The target is a DUF2019 domain-containing protein from Bacillales.

Target sequence: MKNDELIEEYVSLIIEQGKAFEDANDKLNNKLDSRAEKIFEKISKSNQLKKMIMYLNHENDYVKFAVASKVYSFEPELSKEALKKVADGDSLLKMVVEITLNEINN

Starting binder sequence: MKPTPKQAKRVLNPLLGPSGPIVRMILYKQGKLKPDPDEKPDEKEVKEVKIRLTKALLKKLKEQGNEEAYAEIQKELDKLEQ

Here is the predicted structure of the unmutated complex.
């Protein structure tokens, strides 16, 4: 059974993308973003979107951020909670998330 | 944290990036995009959101007194508003 393999592949790509972002490797970041989006399309088409909700609690802030953005339309409060935890961090992602929360909390 | 000008410009990538998850979230919140992952947002609305996100970053940099990063991001805003 391969239901969770797509989501775990997505998560692995997001973790790698986070490292590329921290390393200022824009070419790799964009490549990983494109690959992750293709995996997300497969997750969506196979009706696995709700399984992603549990990853709002993942330890990696980039995973929290990416999953929150994908499930926001149907789990807005859980997504905001995950984003608030990312905003408690001390990285460039914190600034991105603070700006995002300011736009969606109203 | 006070980002360097390069770090501030890097922050724009996830805010304004081509896959656009943040832009899409904001458009969903505004009622200007349905929660259909295949729906393409209106390009005028996307540009307006990108401008607003860039202005929000400028506001944070101004609050920090980060003149060098502010100047760099102002150049990016000028490009968006052309």
């Amino acid at each position: 059974m391969k239901n969770d393999e797509l989501i775990e592949e997505y998560v692995s790509l997001i973790i790698e993308q986070g490292k590329a972002f921290e390393d200022a490797n824009d070419k790799l970041n964009n490549k990983l973003d494109s690959r992750a989006e293709k995996i997300f399309e497969k997750i969506s088409k196979s009706n696995q979107l709700k399984k992603m909700i549990m990853y709002l609690n993942h330890e990696n802030d980039y995973v929290k951020f990416a999953v929150a953005s994908k499930v926001y339309s149907f789990e807005p409060e859980l997504s905001k909670e995950a984003l608030k935890k990312v905003a408690d961090g001390d990285s460039l992602l914190k600034m991105v998330v603070e700006i995002t929360l300011n736009e969606i909390n109203n | 944290m006070k980002p360097t000008p390069k770090q501030a410009k890097r922050v724009l990538n996830p805010l304004l990036g081509p896959s656009g998850p943040i832009v899409r979230m904001i458009l969903y919140k505004q009622g200007k995009l349905k929660p259909d992952p295949d729906e393409k947002p209106d390009e005028k609305e996307v540009k307006e959101v990108k401008i607003r996100l860039t202005k929000a970053l400028l506001k944070k940099l101004k609050e920090q007194g980060n003149e060098e990063a502010y100047a760099e991001i102002q150049k990016e805003l000028d490009k968006l508003e052309q």

All structures and changes in binding described here are computed predictions, not measurements.

## Variant 1: K29G

K29G removes a side chain in binder helix 2 that rests against target I104. Were the binder to take on this substitution, predicted binding would stay about the same, so the starting design remains the parent sequence. Glycine only grazes target Y72, and binder S19 loses contact with target E37. The lysine apparently contributes little.

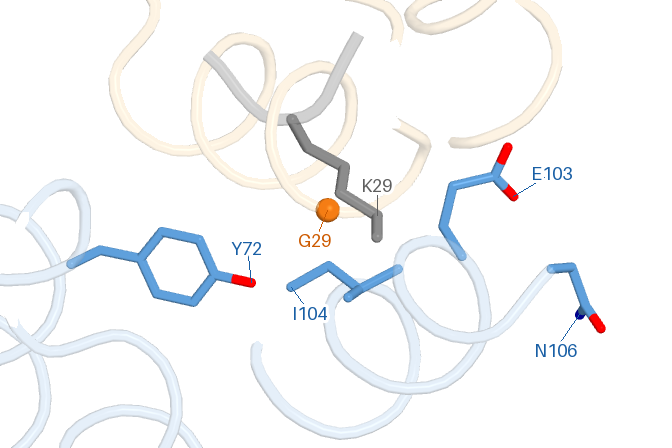
K29G near target Y72, E103, I104 and N106, with the old side chain in gray, the new residue in orange and target residues in blue. Only one of the repeated predictions is pictured each time, with dashes for its possible hydrogen bonds; the text follows the consensus of the predictions, so the two can differ.

## Variant 2: L53R

L53R replaces a helix 3 leucine that only brushes target I99 and E103. With it in place, the binder is predicted to bind much as before, and it is not kept. Arginine packs against target I99 and hydrogen-bonds to T100. Losses elsewhere may offset this: binder L15 leaves target V96 and I99, and binder S19 loses its hydrogen bond to target D33.

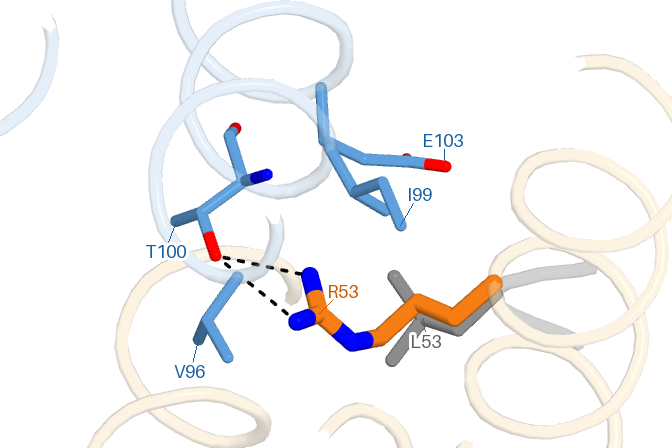
L53R with target V96, I99, T100 and E103.

## Variant 3: S19R and K60R

Binder loop residue S19 hydrogen-bonds to target D33 and touches E37, while K60 in helix 3 lies against target I99 and forms a salt bridge with E98. Swapping in S19R and K60R leaves predicted binding level with the parent sequence, which stands. R19 gains a salt bridge to target D33 and a hydrogen bond to S34, and R60 reproduces the lysine's contacts. The new polar pairings may only repay the cost of displacing water.

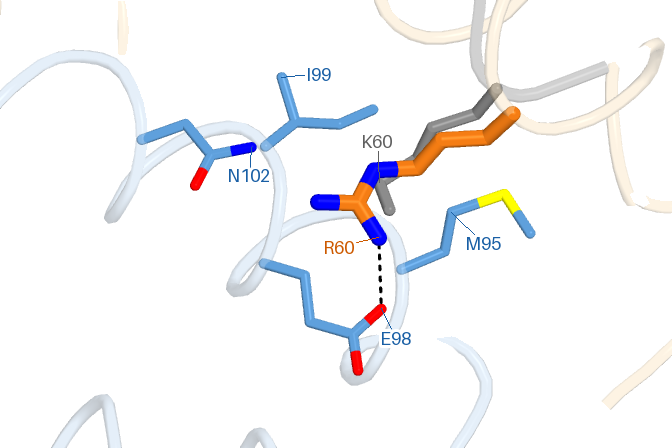
K60R with target M95, E98, I99 and N102.

## Variant 4: Q64H

Q64H alters a helix 3 residue that scarcely reaches target M95. Adopting it would leave predicted binding essentially unchanged, and it is dropped. Histidine makes no persistent target contact, suggesting a position outside the working interface.

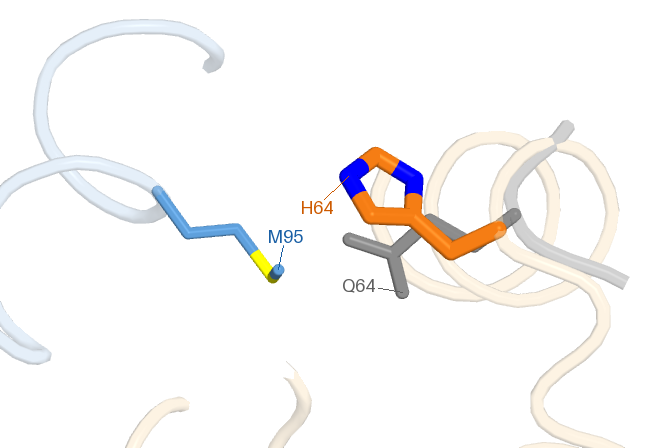
Q64H with target M95.

## Variant 5: P3E and S19N

P3E and S19N change two binder loop residues, the proline touching target M95 and the serine touching target D33 and E37. With both in place, the binder is expected to bind about equally well, and neither is kept. E3 still meets target M95, but N19 has no stable partner, so the serine's contacts seem dispensable in this background.

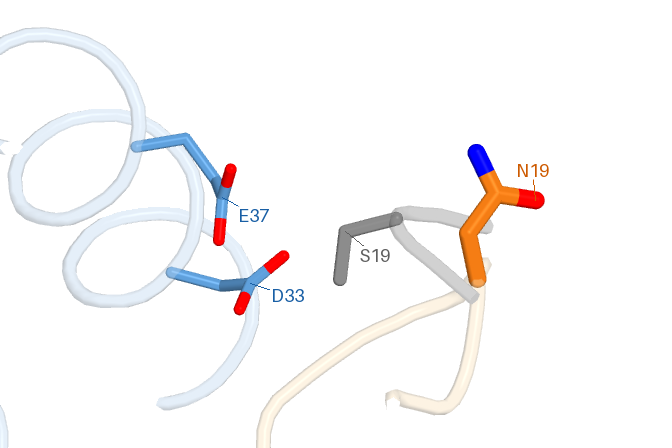
S19N with target D33 and E37.

## Variant 6: P21N

Binder P21, in helix 2, makes only glancing contact with target S69. Swapping in P21N yields a stronger predicted binder, which becomes the parent sequence. Asparagine packs against target S69 and K70 and hydrogen-bonds to K70. The gain probably comes from a polar group that can pair with this polar patch, as proline's ring cannot.

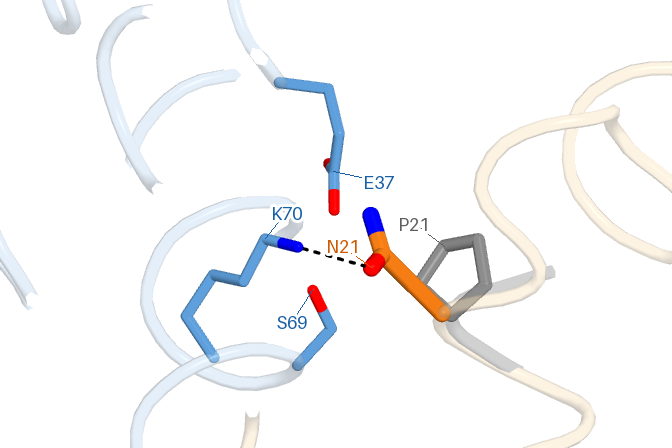
P21N with target E37, S69 and K70.

## Variant 7: P14F

Binder P14, in helix 1, sits against target F21, F65 and V96. Were the binder to take on P14F, the result would be a large improvement in predicted binding, and the substitution is carried forward. Phenylalanine keeps those contacts and adds target Y62 and L93. Its ring likely fills an aromatic, hydrophobic pocket, outweighing contacts lost elsewhere at target K70 and S73.

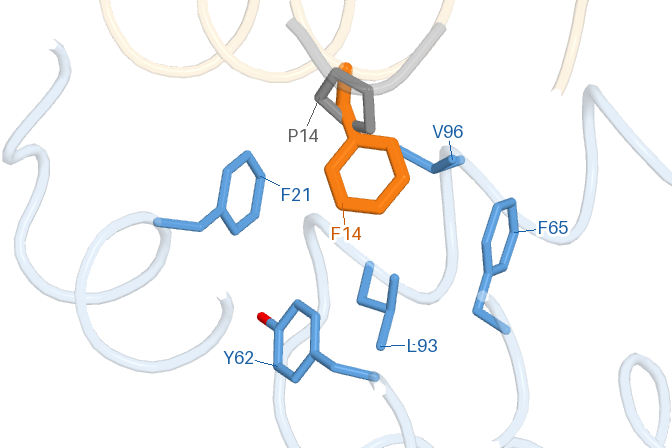
P14F with target F21, Y62, F65, L93 and V96.

## Variant 8: F14M

F14M replaces the binder ring lodged among target F21, Y62, F65, L93 and V96. With methionine in place, the binder is predicted to bind worse, so F14 stays. Methionine reaches all of these except L93. A flexible chain probably fills the pocket less fully, and it offers no ring to its aromatic neighbors.

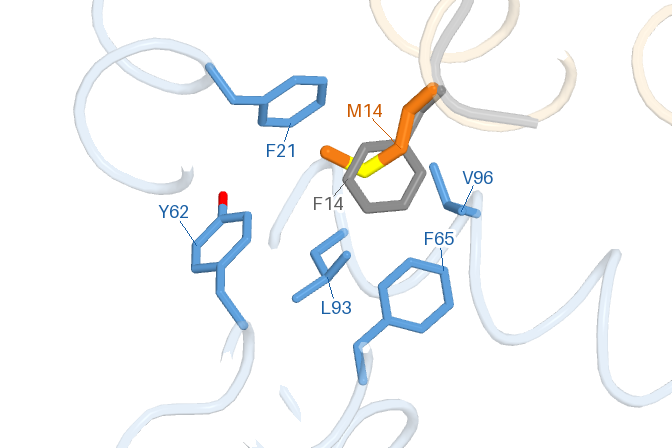
F14M with target F21, Y62, F65, L93 and V96.

## Variant 9: A56V and K60M

In binder helix 3, A56 skims target I99 and E103, and K60 pairs with target E98 and touches I99. Swapping in A56V and K60M gives a weaker predicted binder, and both are discarded. Each new side chain contacts target I99, and the salt bridge disappears. That loss, or the poor fit of branched valine in a helix, could be responsible; this variant does not separate them.

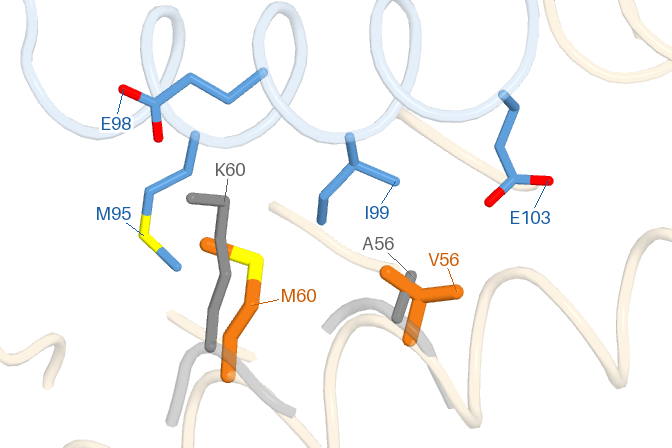
K60M and A56V with target M95, E98, I99 and E103.

## Variant 10: F14V

F14V shortens the binder side chain in the pocket formed by target F21, Y62, F65, L93 and V96. Taking it on would cause a large loss of predicted binding, and F14 is retained. Valine misses target Y62 and L93, and binder N21 stops packing against target S69. Like the original proline, valine appears too short for the pocket.

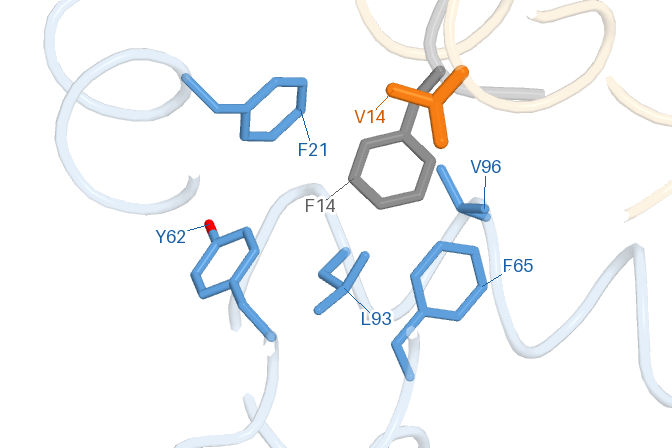
F14V with target F21, Y62, F65, L93 and V96.

## Variant 11: F14W and M25Y

F14W enlarges the binder ring in the same pocket, and M25Y replaces a helix 2 residue lying on target S69 and Y72. With both in place, modelled binding is far worse, and neither is kept. W14 loses target L93 and reaches target Q17 and N29, while Y25 adds target I104. Binder N21 stops packing against target S69. Either ring may be too bulky for its site.

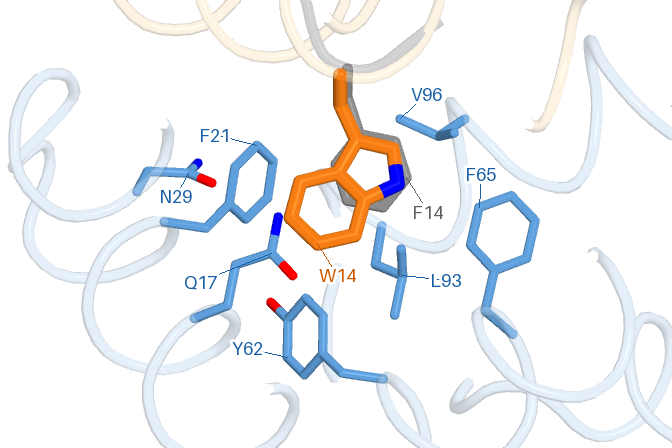
F14W with target Q17, F21, N29, Y62, F65, L93 and V96.

## Variant 12: V11L and M25I

Binder V11, in helix 1, contacts target L92, M95 and V96, and binder M25 contacts target S69 and Y72. Swapping in V11L and M25I weakens predicted binding, so the parent sequence stands. I25 keeps the same partners, whereas L11 trades target L92 and M95 for F21. Binder Q7 also turns toward target F21, and binder R10 loses its hydrogen bond there. Disturbed helix 1 packing is a plausible cause, although M25I cannot be excluded.

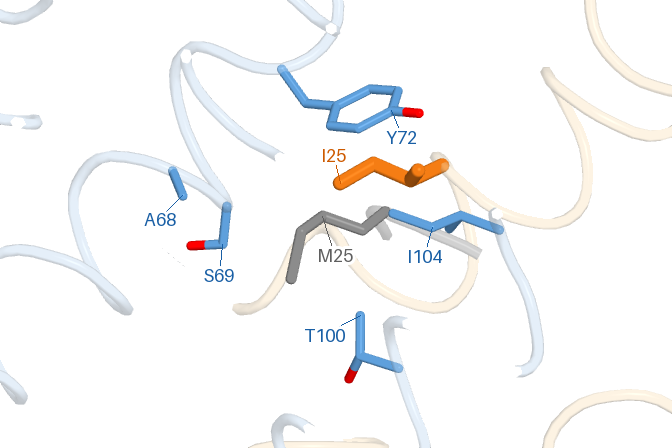
M25I with target A68, S69, Y72, T100 and I104.

## Variant 13: K60V

K60V removes the binder lysine that pairs with target E98 and touches I99. Were the binder to adopt it, no appreciable change in binding would be expected, and K60 stays. Valine keeps only the contact with target I99. The salt bridge therefore seems dispensable, which makes its loss an unlikely sole explanation for variant 9.

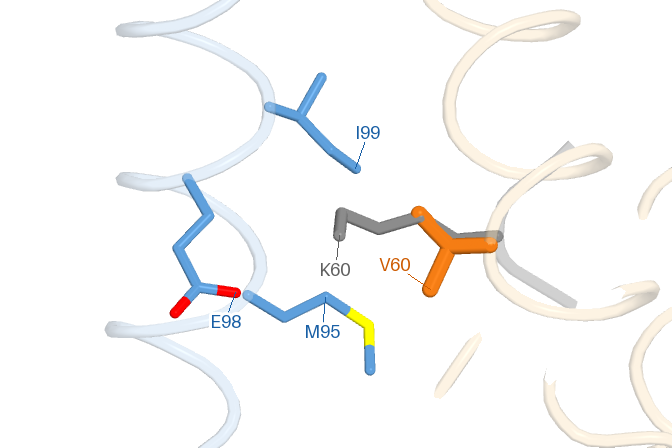
K60V with target M95, E98 and I99.

## Variant 14: G17L and K29N

Binder loop residue G17 has no lasting target contact, and binder K29 now lies against target Y72 and I104. With G17L and K29N in place, the binder is predicted to bind better, and both enter the parent sequence. L17 packs against target N30 and D33, while binder N29 hydrogen-bonds to target Y72 and the I104 backbone. Binder N13 also engages target D26 and N30, and binder R10 bonds to the target E22 backbone. Added loop packing, new hydrogen bonds or both may underlie the gain.

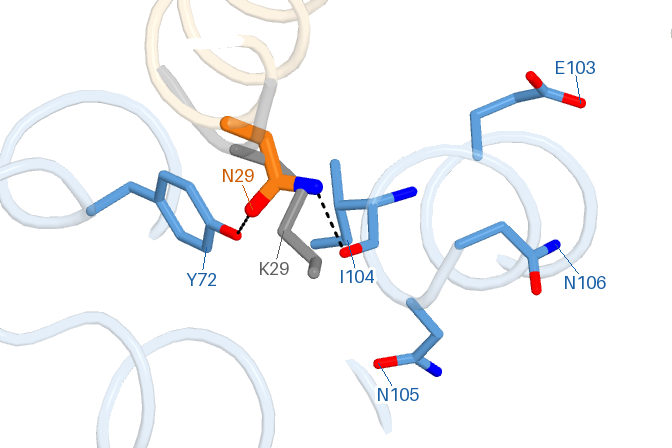
K29N with target Y72, E103, I104, N105 and N106.

## Variant 15: L17F and S19I

In the binder loop, L17 touches target N30 and D33, and S19 touches target E37 and bonds to D33 through both backbone and side chain. Swapping in L17F and S19I produces a far weaker predicted binder, which is discarded. F17 retains only target N30. I19 meets target Q17 and keeps just the backbone bond to D33. Binder R10 and N13 lose their recent gains, suggesting that one or both bulkier residues unseat this region.

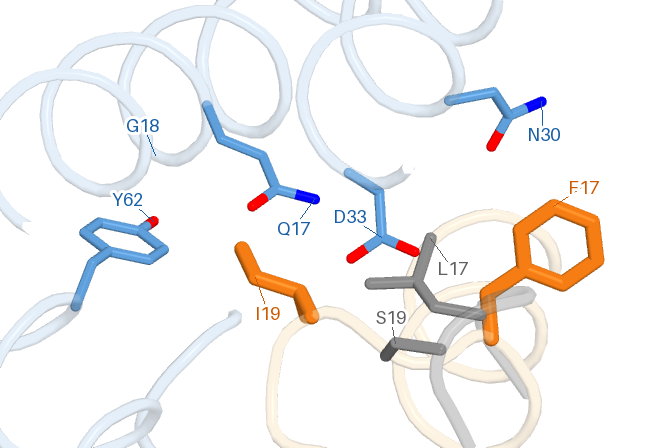
S19I and L17F with target Q17, G18, N30, D33 and Y62, the old binder superposed on the new pose.

## Variant 16: P18H

Binder loop residue P18 rests on target N30 and D33. Were the binder to take on P18H, predicted binding would fall, so proline stays. Histidine contacts target F65 instead, and binder M1 loses its hold on target D90 and S91. Proline's rigidity may help set the loop's shape and the binder's overall placement.

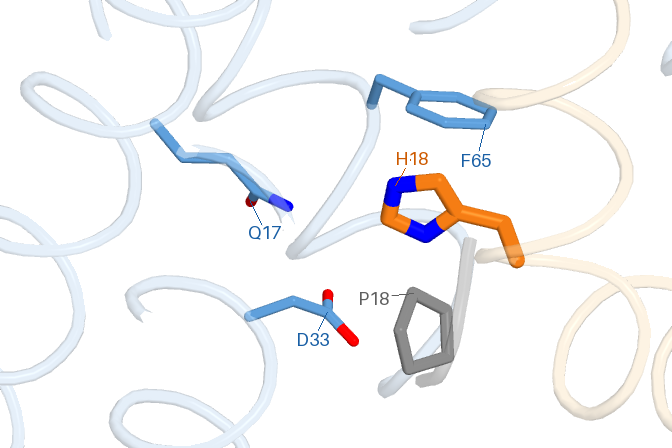
P18H with target Q17, D33 and F65, the old binder superposed on the new pose.

## Variant 17: P3F and N29Y

Binder P3 touches target M95, and binder N29 hydrogen-bonds to target Y72 and the I104 backbone. With P3F and N29Y in place, the binder is expected to bind worse, and neither is kept. F3 still meets target M95. Y29 gives up both hydrogen bonds but reaches target K80 and bonds to the P76 backbone, while binder M1 leaves target D90 and L92. Losses at either site may outweigh the added contacts.

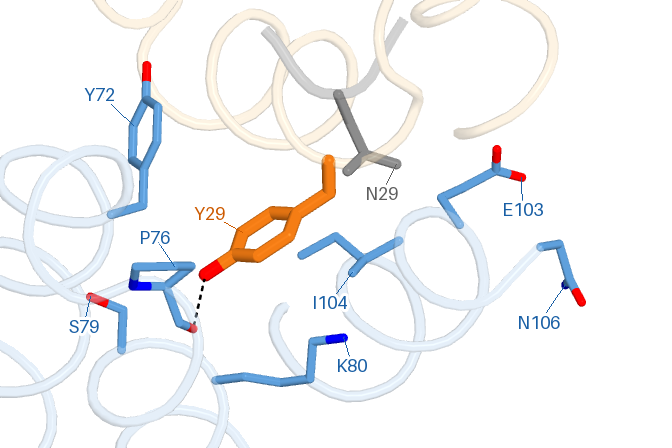
N29Y with target Y72, P76, S79, K80, E103, I104 and N106.

## Variant 18: N13I

Binder N13, in helix 1, touches target D26 and hydrogen-bonds to N30. Swapping in N13I leaves computed binding close to that of the parent sequence, which is retained. Isoleucine keeps the contact with target D26 but cannot make the hydrogen bond, which apparently matters little.

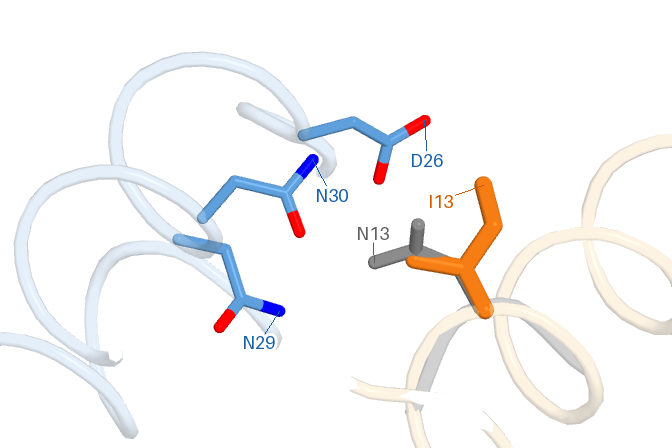
N13I with target D26, N29 and N30.

## Variant 19: Q7G

Q7G removes a helix 1 side chain lying against target L92. Were the binder to adopt it, predicted binding would be about the same, and it is not kept. Glycine hardly reaches target L92, but binder R10 moves onto that residue at the expense of contacts with target F21 and E22, perhaps compensating.

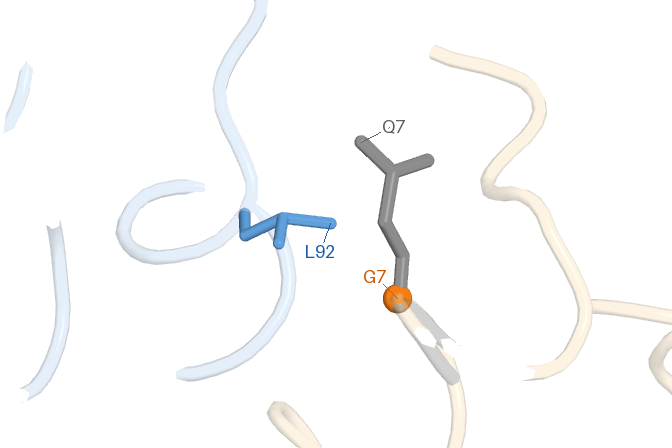
Q7G with target L92.

## Final design

The best design carries P14F, G17L, P21N and K29N. It is predicted to bind far better than the starting binder, with a confidently modelled interface.

Final binder sequence: MKPTPKQAKRVLNFLLLPSGNIVRMILYNQGKLKPDPDEKPDEKEVKEVKIRLTKALLKKLKEQGNEEAYAEIQKELDKLEQ

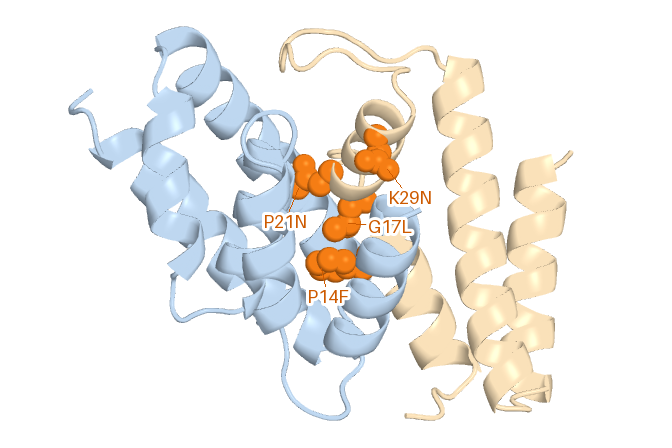
The final complex, with the target in pale blue, the binder in pale orange and side chains that differ from the start as orange spheres.

The predictions favor, above all, phenylalanine at binder position 14, in the pocket formed by target F21, Y62, F65, L93 and V96. Methionine fares worse there, and valine and proline far worse. Asparagine is favored at binder position 21, where it hydrogen-bonds to target S69 and K70. Leucine at 17, against target N30 and D33, and asparagine at 29, bonded to target Y72 and the I104 backbone, are favored as a pair.

The predictions also support keeping binder P18. Less certainly, because the evidence comes from paired substitutions, they support V11 on the hydrophobic patch of target L92, M95 and V96, a polar residue at 19 facing target D33, M25 against target S69 and Y72, and the small A56. The single substitutions tried at binder positions 7, 13, 53, 60 and 64 make little predicted difference.

The changes to avoid are those that underfill the pocket, along with the bulky combinations F14W with M25Y, L17F with S19I, and P3F with N29Y. Against this target, a larger side chain appears to help when it fills available space while leaving the surrounding contacts largely intact.